# Fitting a minibinder to an archaeal DUF1805 protein

The surface our binder covers is made mostly of strands, flanked by loops and a short helical stretch, and it mixes hydrophobic side chains with acidic ones. It belongs to our target, a DUF1805 domain-containing protein from Archaea.

Target sequence: MPKIVTETVEVETGYATGLSVQWADGQFVVIVSDNGVLACGAIDVEVMEEFDNVIAVAEGTPEKPLVMPEDLLNAKISRTTGKAEAMGIKPGMSGKEALEKMLKND

The binder has 87 residues and meets this surface with its second and third helices and two short strands joined by a loop.

Starting binder: SKQIKELKALAKKIKDPKVKKQYQFAVEATEHGFGILGKVIEAAGPGEEDKLLPDDDDGYLSKKQAKMVINIFYNNLKRHLLRELAQ

The predicted pose of the binder on its target:
Amino acid sequence: MPKIVTETVEVETGYATGLSVQWADGQFVVIVSDNGVLACGAIDVEVMEEFDNVIAVAEGTPEKPLVMPEDLLNAKISRTTGKAEAMGIKPGMSGKEALEKMLKND
Amino acid sequence: SKQIKELKALAKKIKDPKVKKQYQFAVEATEHGFGILGKVIEAAGPGEEDKLLPDDDDGYLSKKQAKMVINIFYNNLKRHLLRELAQ
């Protein structure tokens, strides 16, 4: 049975909604704002570019996979779409920094 | 929904039973998530695209945000399924 959790995420520049979807062999976690999405590595940035989305992707490790929205905030951005880069979001940032930039452009 | 039916059909075509089961679980989780997001979409009135509405959990989403997440889930999972089937 899949497990789905939503929660409010607060950073210095505002609020967003985190969504975690978990099943037996995997998980999918995102943080949603009006201006874009911070996502785990299950999201393919090249696909999102085809749909002109604002996406920043954070990577976990096998030892510390990204499961909850807090994990995204603490992880490091590995890839971004072009529109996310236009907001000043860059690989190497923390998820928190990336989300703060997304919300600042609200 | 038509999107969920499509995803289920693609996952059913996967030959490796271990991989097939993984994708079928992912589609089932997505279907459940679309149900939650769909309730937010249905609750919003005309012109309320940006209005934050409570979901069935402790989160809040607008109709715009729910649609955005649905599109992301669908497009990403469909692409993964198509890549798996092309092997």
């Amino acid at each position: 049975m899949p497990k789905i959790v939503t929660e409010t995420v607060e950073v210095e520049t505002g609020y967003a909604t985190g969504l975690s979807v978990q099943w037996a062999d995997g998980q999918f976690v995102v943080i949603v704002s009006d201006n874009g999405v911070l996502a785990c590595g299950a999201i393919d940035v090249e696909v999102m570019e085809e749909f002109d989305n604002v996406i920043a992707v954070a990577e976990g490790t096998p030892e510390k996979p990204l499961v909850m929205p807090e994990d995204l905030l603490n992880a490091k951005i590995s890839r971004t779409t072009g529109k996310a880069e236009a907001m000043g979001i860059k690989p190497g940032m923390s998820g928190k920094e990336a989300l703060e930039k997304m919300l600042k452009n609200d | 929904s038509k999107q969920i039916k499509e995803l289920k059909a693609l996952a059913k075509k996967i030959k490796d039973p271990k991989v097939k089961k993984q994708y079928q679980f992912a589609v089932e989780a997505t279907e459940h998530g679309f149900g939650i997001l769909g309730k937010v979409i249905e609750a919003a009135g005309p012109g309320e695209e940006d209005k934050l509405l409570p979901d069935d959990d402790d989160g809040y989403l607008s109709k715009k945000q729910a649609k955005m997440v649905i599109n992301i889930f669908y497009n990403n999972l469909k692409r993964h399924l198509l890549r798996e089937l092309a092997q």

Every structure and outcome here is computed, and none comes from an experiment. All edits are to the binder, and each mutant is compared with its parent, the best design so far.

## 1. Gln65His

If we swap in Gln65His, does the binder hold onto the target any differently? Not really; the predicted hold is about the same.

On the third helix, Gln65 rests against target Val32 and Ser33 and hydrogen-bonds to target Asp34. Histidine, also able to donate a hydrogen bond, keeps these contacts, which may explain the tie despite some shifts elsewhere. We keep the parent.

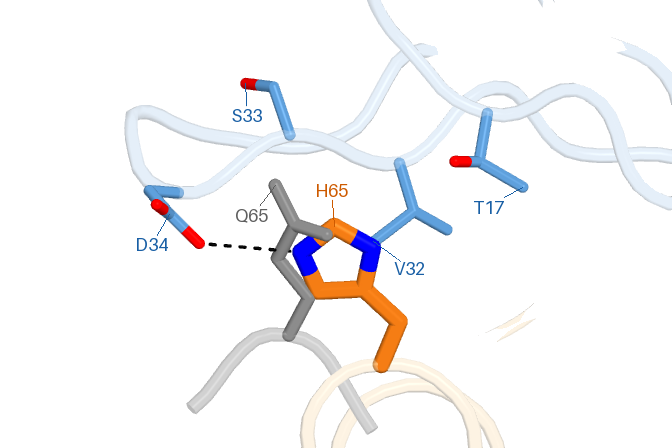
Gln65His beside target Thr17, Val32, Ser33 and Asp34, with the old side chain gray, the new one orange and target residues blue. The close-ups each come from a single predicted structure, whose polar contacts are dashed; the text counts only contacts that most of the models share.

## 2. Ile72Trp, Phe73Leu and Asn76Ser

What do you predict Ile72Trp, Phe73Leu and Asn76Ser do to target engagement? Probably weaker engagement, by the prediction, so the parent stays.

In the parent's third helix, Ile72 touches target Val37, Met48 and Ile55, Phe73 meets target Leu19 and Phe28, and Asn76 hydrogen-bonds to the target backbone at Ala42 and Asp44. The mutant cannot be placed reliably. Tryptophan may be too bulky or serine too short, but we cannot separate the edits.

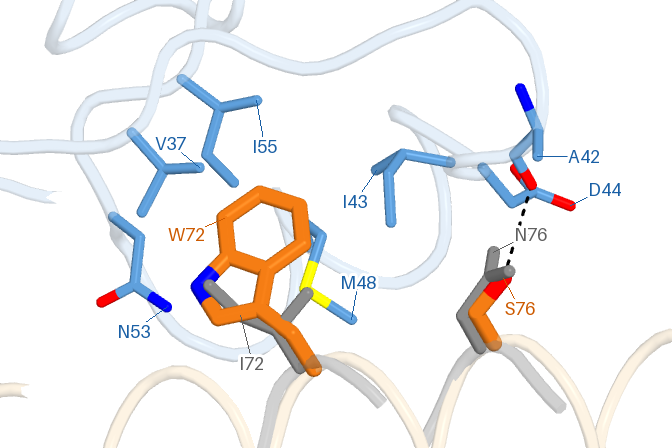
Ile72Trp and Asn76Ser among target Val37, Ala42, Asp44, Met48 and Ile55.

## 3. Asp55Val

Would ordering Asp55Val give us a better binder than we have now? Yes, a far better one is predicted.

Asp55, on the first strand, touches and hydrogen-bonds to target Thr6. Valine still lies against Thr6 but bonds through its backbone, as binder Asp58 now does too, while binder Asp57 lets go. Valine suits strands, and shedding a charge from this run of aspartates may help the segment settle. This mutant becomes the parent.

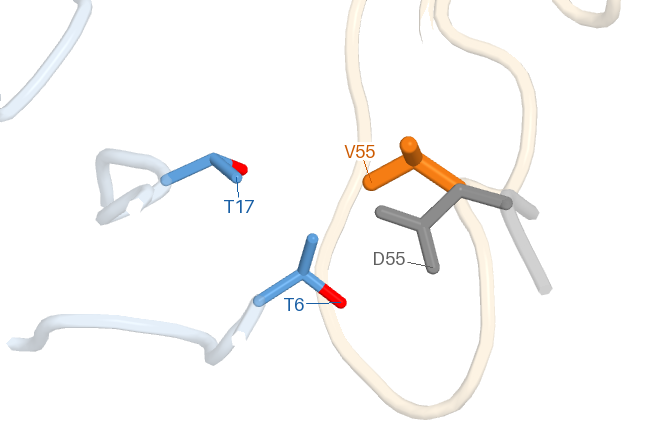
Asp55Val with target Thr6 and Thr17.

## 4. Leu61Val

Is Leu61Val expected to enhance affinity or reduce it? It is expected to reduce it.

From the second strand, the parent's Leu61 reaches both Thr17 and Val32 of the target. Valine keeps only Thr17, and binder Asp58 also slips off target Thr8. Both side chains are hydrophobic, so the likely shortcoming is reach. Leucine stays.

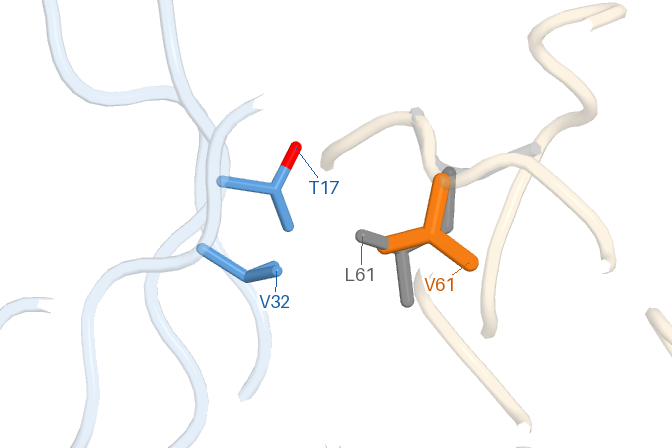
Leu61Val next to target Thr17 and Val32.

## 5. Gln22Phe, Ala29Glu and Asp58Asn

Does the hold change if we swap in Gln22Phe, Ala29Glu and Asp58Asn? Yes, the predicted hold is far weaker, and we keep the parent.

On the parent's second helix, Gln22 touches target Asp25 and Ala29 touches target Trp23. In the loop, Asp58 forms hydrogen bonds along target Thr6, Glu7 and Thr8. The mutant has no trustworthy bound arrangement to inspect. Pushing a charged glutamate against tryptophan could be costly, though either other edit may contribute.

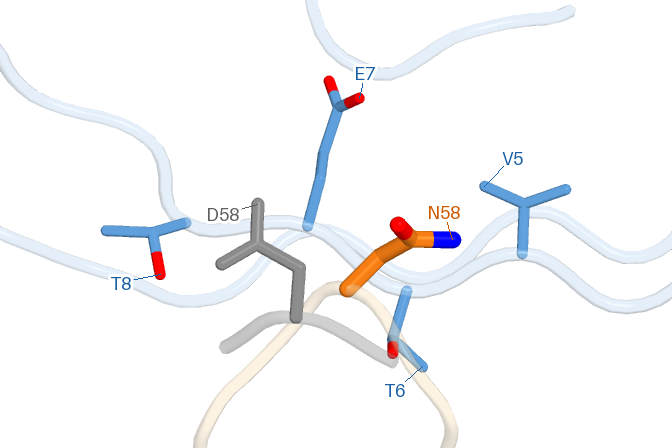
Asp58Asn alongside target Val5, Thr6, Glu7 and Thr8.

## 6. Phe25Asn and Asp56Val

What should Phe25Asn with Asp56Val mean for target engagement? Stronger engagement is predicted, and both edits carry forward.

On the second helix, Phe25 lies against target Trp23 and Ala24, whereas asparagine only grazes that region. On the first strand, Asp56 touches just target Thr6; valine adds target Val5 and bonds to Thr6 through its own backbone. Binder Asp58 also pairs its backbone with that of target Thr8. A closer fit along the strand is a plausible cause, but neither edit is tested alone.

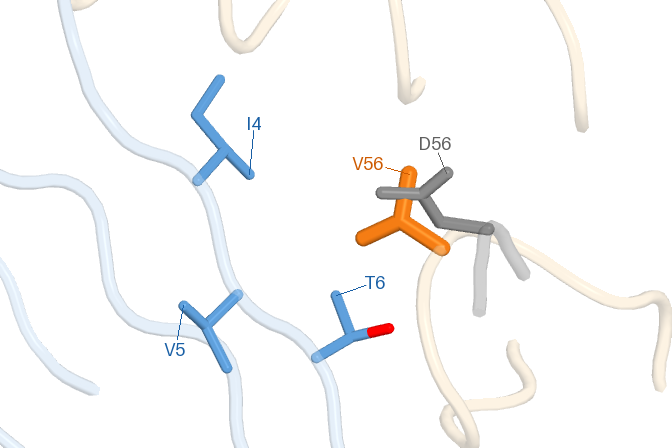
Asp56Val beside target Ile4, Val5 and Thr6.

## 7. Val56Ala and His80Lys

Would we get a better binder by ordering Val56Ala with His80Lys? No, the prediction is an equivalent binder, so the parent stands.

Ala56 still touches target Thr6 but gives up its bond there and its contact with target Val5. The backbones of binder Val55 and Asp57 now bond to Thr6, perhaps compensating. On the third helix, His80 bonds to the backbone of target Ala42, a residue that lysine hardly reaches. Neither parent side chain looks indispensable.

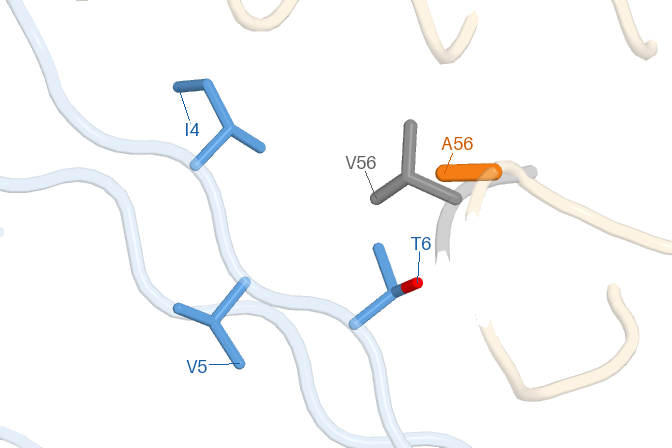
Val56Ala with target Ile4, Val5 and Thr6.

## 8. Ala29Trp

Should we expect Ala29Trp to raise affinity or lower it? It is expected to lower it sharply.

Alanine and tryptophan both touch target Pro2 and Trp23 from the second helix, so the contacts alone do not explain the drop. One reading is that a methyl group fits where the helix approaches the target, while a large indole ring crowds it. Alanine stays.

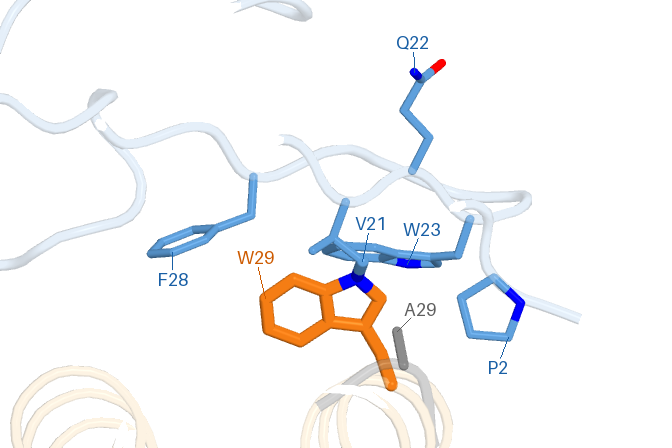
Ala29Trp near target Pro2, Val21, Trp23 and Phe28.

## 9. Ala26Val, Gly33Glu and Phe73Val

If we introduce Ala26Val, Gly33Glu and Phe73Val, does the binder hold on differently? Yes, it is predicted to hold on better, and all three edits enter the parent.

On the second helix, Val26 keeps alanine's contact with target Trp23. Gly33 only skims target Ile4, but glutamate reaches target Leu19 and Val21, presumably with its methylene groups. On the third helix, Val73 retains target Phe28 while losing phenylalanine's contacts with target Leu19 and Val30. One helix may be filling space the other vacates, though no single edit can take the credit.

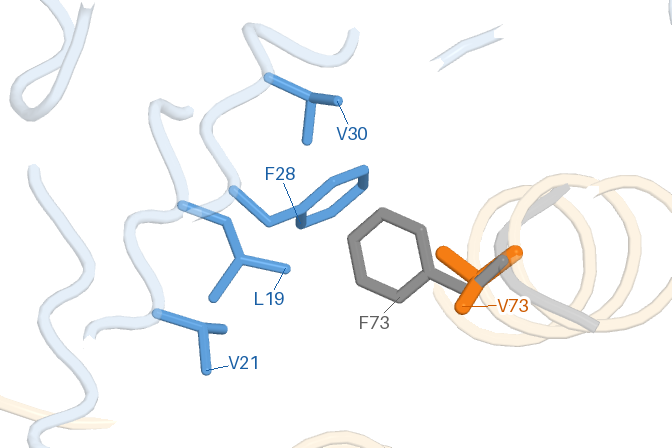
Phe73Val among target Leu19, Val21, Phe28 and Val30.

## 10. Arg83Val

What consequence would you predict for engagement from Arg83Val? Probably no change; the computed result is about level.

Arg83, late in the third helix, forms a salt bridge with target Asp44, while valine makes no lasting contact. Salt bridges open to water often contribute little overall, which may be the case here. The parent is unchanged.

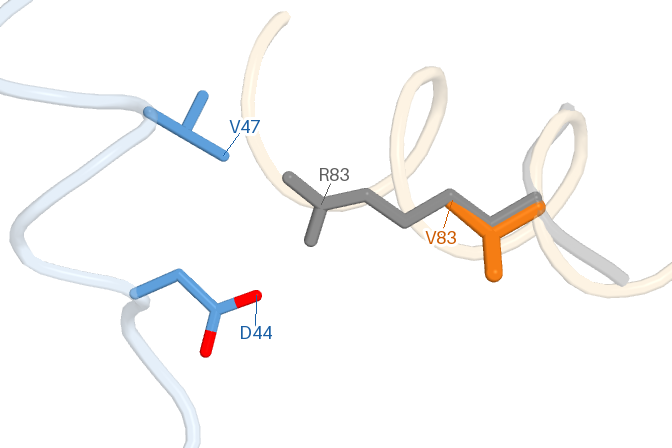
Arg83Val with target Asp44 and Val47.

## 11. Glu33Leu

Would an order for Glu33Leu bring us a better binder? No, an equivalent one is predicted.

Leucine covers the same target residues as glutamate, Leu19 and Val21. This suggests that the patch accepts a side chain's carbon atoms with or without a charged tip. We carry on with glutamate.

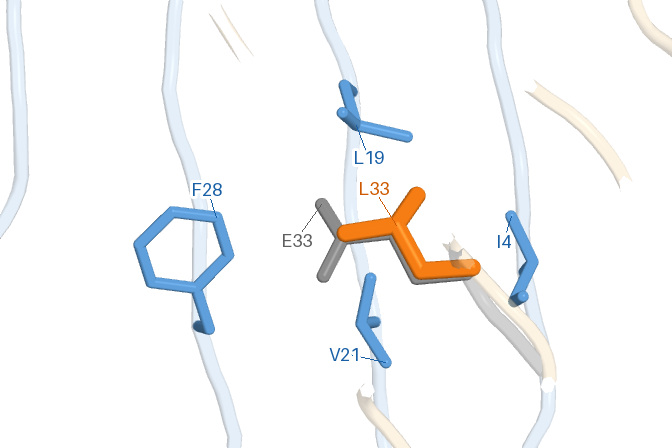
Glu33Leu near target Ile4, Leu19, Val21 and Phe28.

## 12. Leu37Phe, Ile72Leu and Asn75Ile

Are Leu37Phe, Ile72Leu and Asn75Ile together expected to enhance or reduce affinity? They are expected to reduce it, and none is kept.

Leu37, on the second helix, has no steady partner, whereas phenylalanine reaches target Leu19, which binder Glu33 loses. Leu72 trades target Ile55 for Ile43, and Ile75 touches target Phe51 as asparagine does. Binder Asn76 loses its bond to the backbone of target Ala42, while binder His80 gains one. The new contacts may be displacing more useful ones, but we cannot say which edit is responsible.

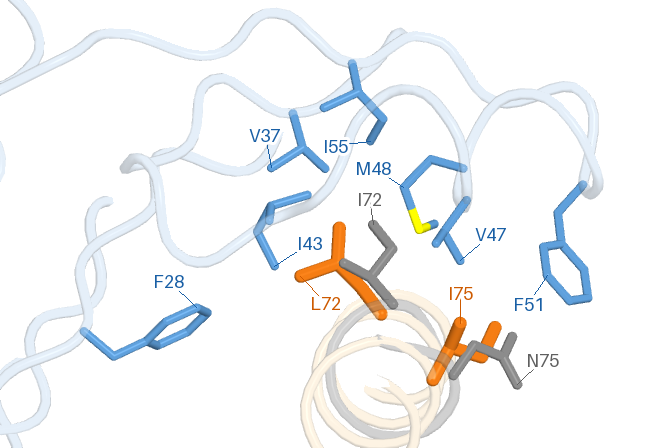
Ile72Leu and Asn75Ile among target Val37, Ile43, Met48, Phe51 and Ile55.

## 13. Asn25Met

Does swapping in Asn25Met alter the hold on the target? Not really; the modelled hold is much as before.

In the parent, Asn25 touches and hydrogen-bonds to target Asp25. Methionine gives up the bond and spreads across target Trp23, Ala24 and Asp25. Broader packing seems to offset the lost polar contact. Asparagine remains.

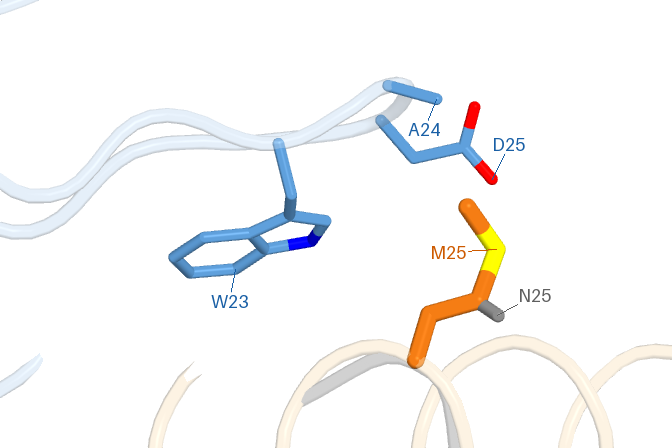
Asn25Met beside target Trp23, Ala24 and Asp25.

## 14. Asn75Leu and Asn76Thr

How do you predict engagement responds to Asn75Leu with Asn76Thr? Far weaker engagement is computed, so the parent stays.

The parent's Asn75 leans on target Phe51, while Asn76 touches target Ile43 and bonds to the target backbone at Ala42 and Asp44. The mutant's placement is too uncertain to read. Threonine, shorter and branched, may be unable to reproduce the amide's bonds. That would fit the earlier mutant containing Asn76Ser, although neither isolates this position.

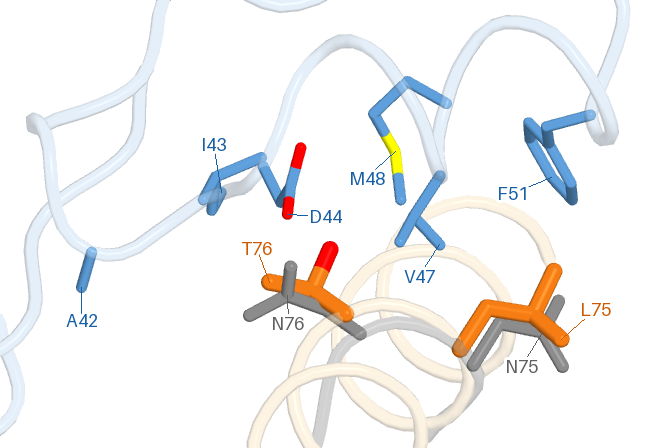
Asn76Thr and Asn75Leu with target Ala42, Ile43, Asp44 and Phe51.

## 15. Asp57Gly

Would ordering Asp57Gly improve on the binder we have? No, it is predicted to be equivalent.

Asp57, in the loop between the strands, only brushes target Ile4, Val5 and Thr6, and glycine brushes Thr6 alone. Backbone pairing with Thr6 passes from binder Gly59 to Val56. The loop apparently adjusts to losing this side chain at little cost. We keep the parent.

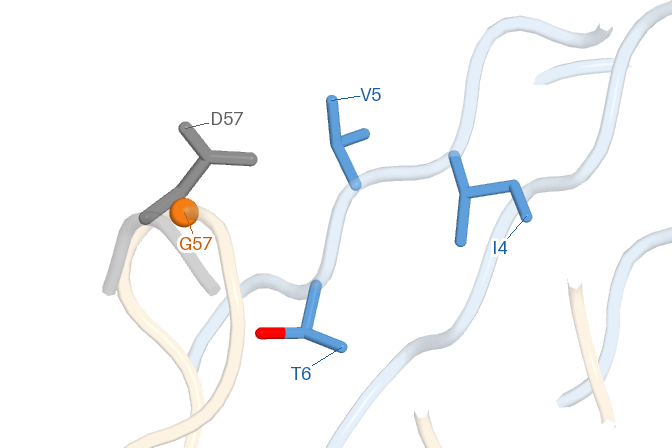
Asp57Gly near target Ile4, Val5 and Thr6.

## 16. Asp57Leu

Is Asp57Leu expected to strengthen affinity or weaken it? It is expected to weaken it greatly.

Leucine settles against target Val5, which aspartate scarcely touches, but binder Val56 loses its packing against target Val5 and Thr6, and binder Asp58 picks up contacts with target Glu7. Since glycine is tolerated, lost charge is an unlikely cause. More plausibly, leucine competes with its neighbour and pulls the loop out of position. Aspartate stays.

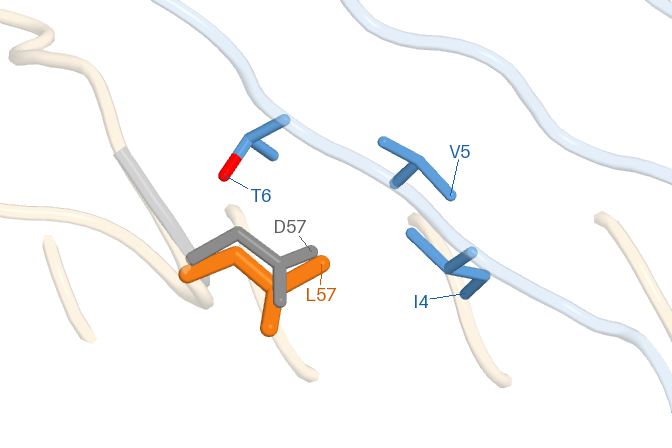
Asp57Leu alongside target Ile4, Val5 and Thr6.

## 17. Ile72Val

With Ile72Val swapped in, does the binder hold on any differently? Not really; the prediction is about the same, and the parent stands.

Valine keeps isoleucine's contacts with target Met48 and Ile55 and exchanges target Val37 for Ile43. This hydrophobic patch seems to accept a slightly smaller side chain with the same branching near the backbone.

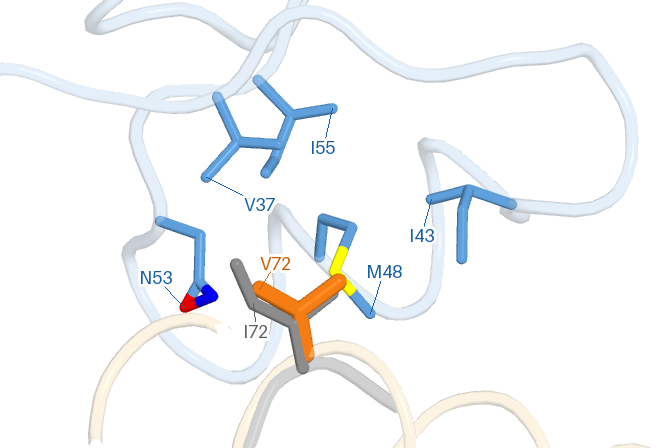
Ile72Val among target Val37, Ile43, Met48 and Ile55.

## What this target wants from a binder

The best design overall is mutant 9, which carries Phe25Asn, Ala26Val, Gly33Glu, Asp55Val, Asp56Val and Phe73Val. It is predicted to bind far better than the start, and its interface is modelled with confidence.

Final binder: SKQIKELKALAKKIKDPKVKKQYQNVVEATEHEFGILGKVIEAAGPGEEDKLLPVVDDGYLSKKQAKMVINIVYNNLKRHLLRELAQ

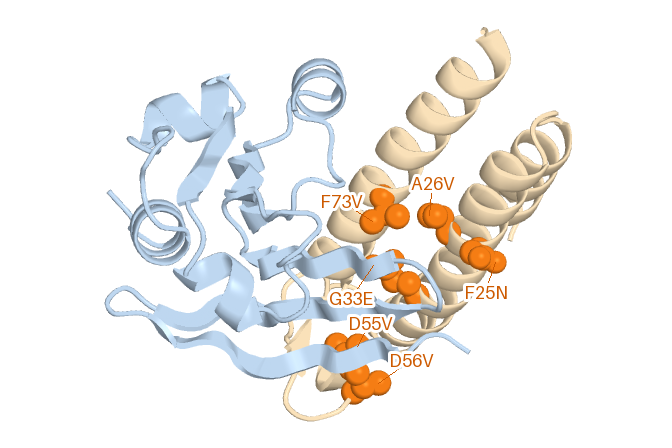
The whole final complex, with the target pale blue, the binder pale orange and side chains that differ from the start as orange spheres.

Along the target strand from Val5 to Thr8, the predictions favor backbone hydrogen bonding and valine over aspartate at binder position 55, the one gain traced to a single edit. Binder position 56 appears to accept valine or alanine, and 57 takes aspartate or glycine but not leucine. At binder position 61, leucine is favored over valine, probably for its reach to target Val32.

On the binder's second helix, they favor keeping a small alanine at 29 against target Trp23. Position 33 can cover target Leu19 and Val21 with glutamate or leucine, and position 25 accepts asparagine or methionine.

On the binder's third helix, they favor isoleucine or valine at 72, allow valine at 73 against target Phe28, and support keeping Asn76 for its bonds to the target backbone, though the evidence for those last two positions comes from combined edits. Position 65 takes glutamine or histidine, and the salt bridge from Arg83 appears optional.

The changes to avoid, as predicted, are large hydrophobic side chains at binder positions 29 and 57, a shorter one at 61, and combinations that disturb the hydrogen bonds of Asn76.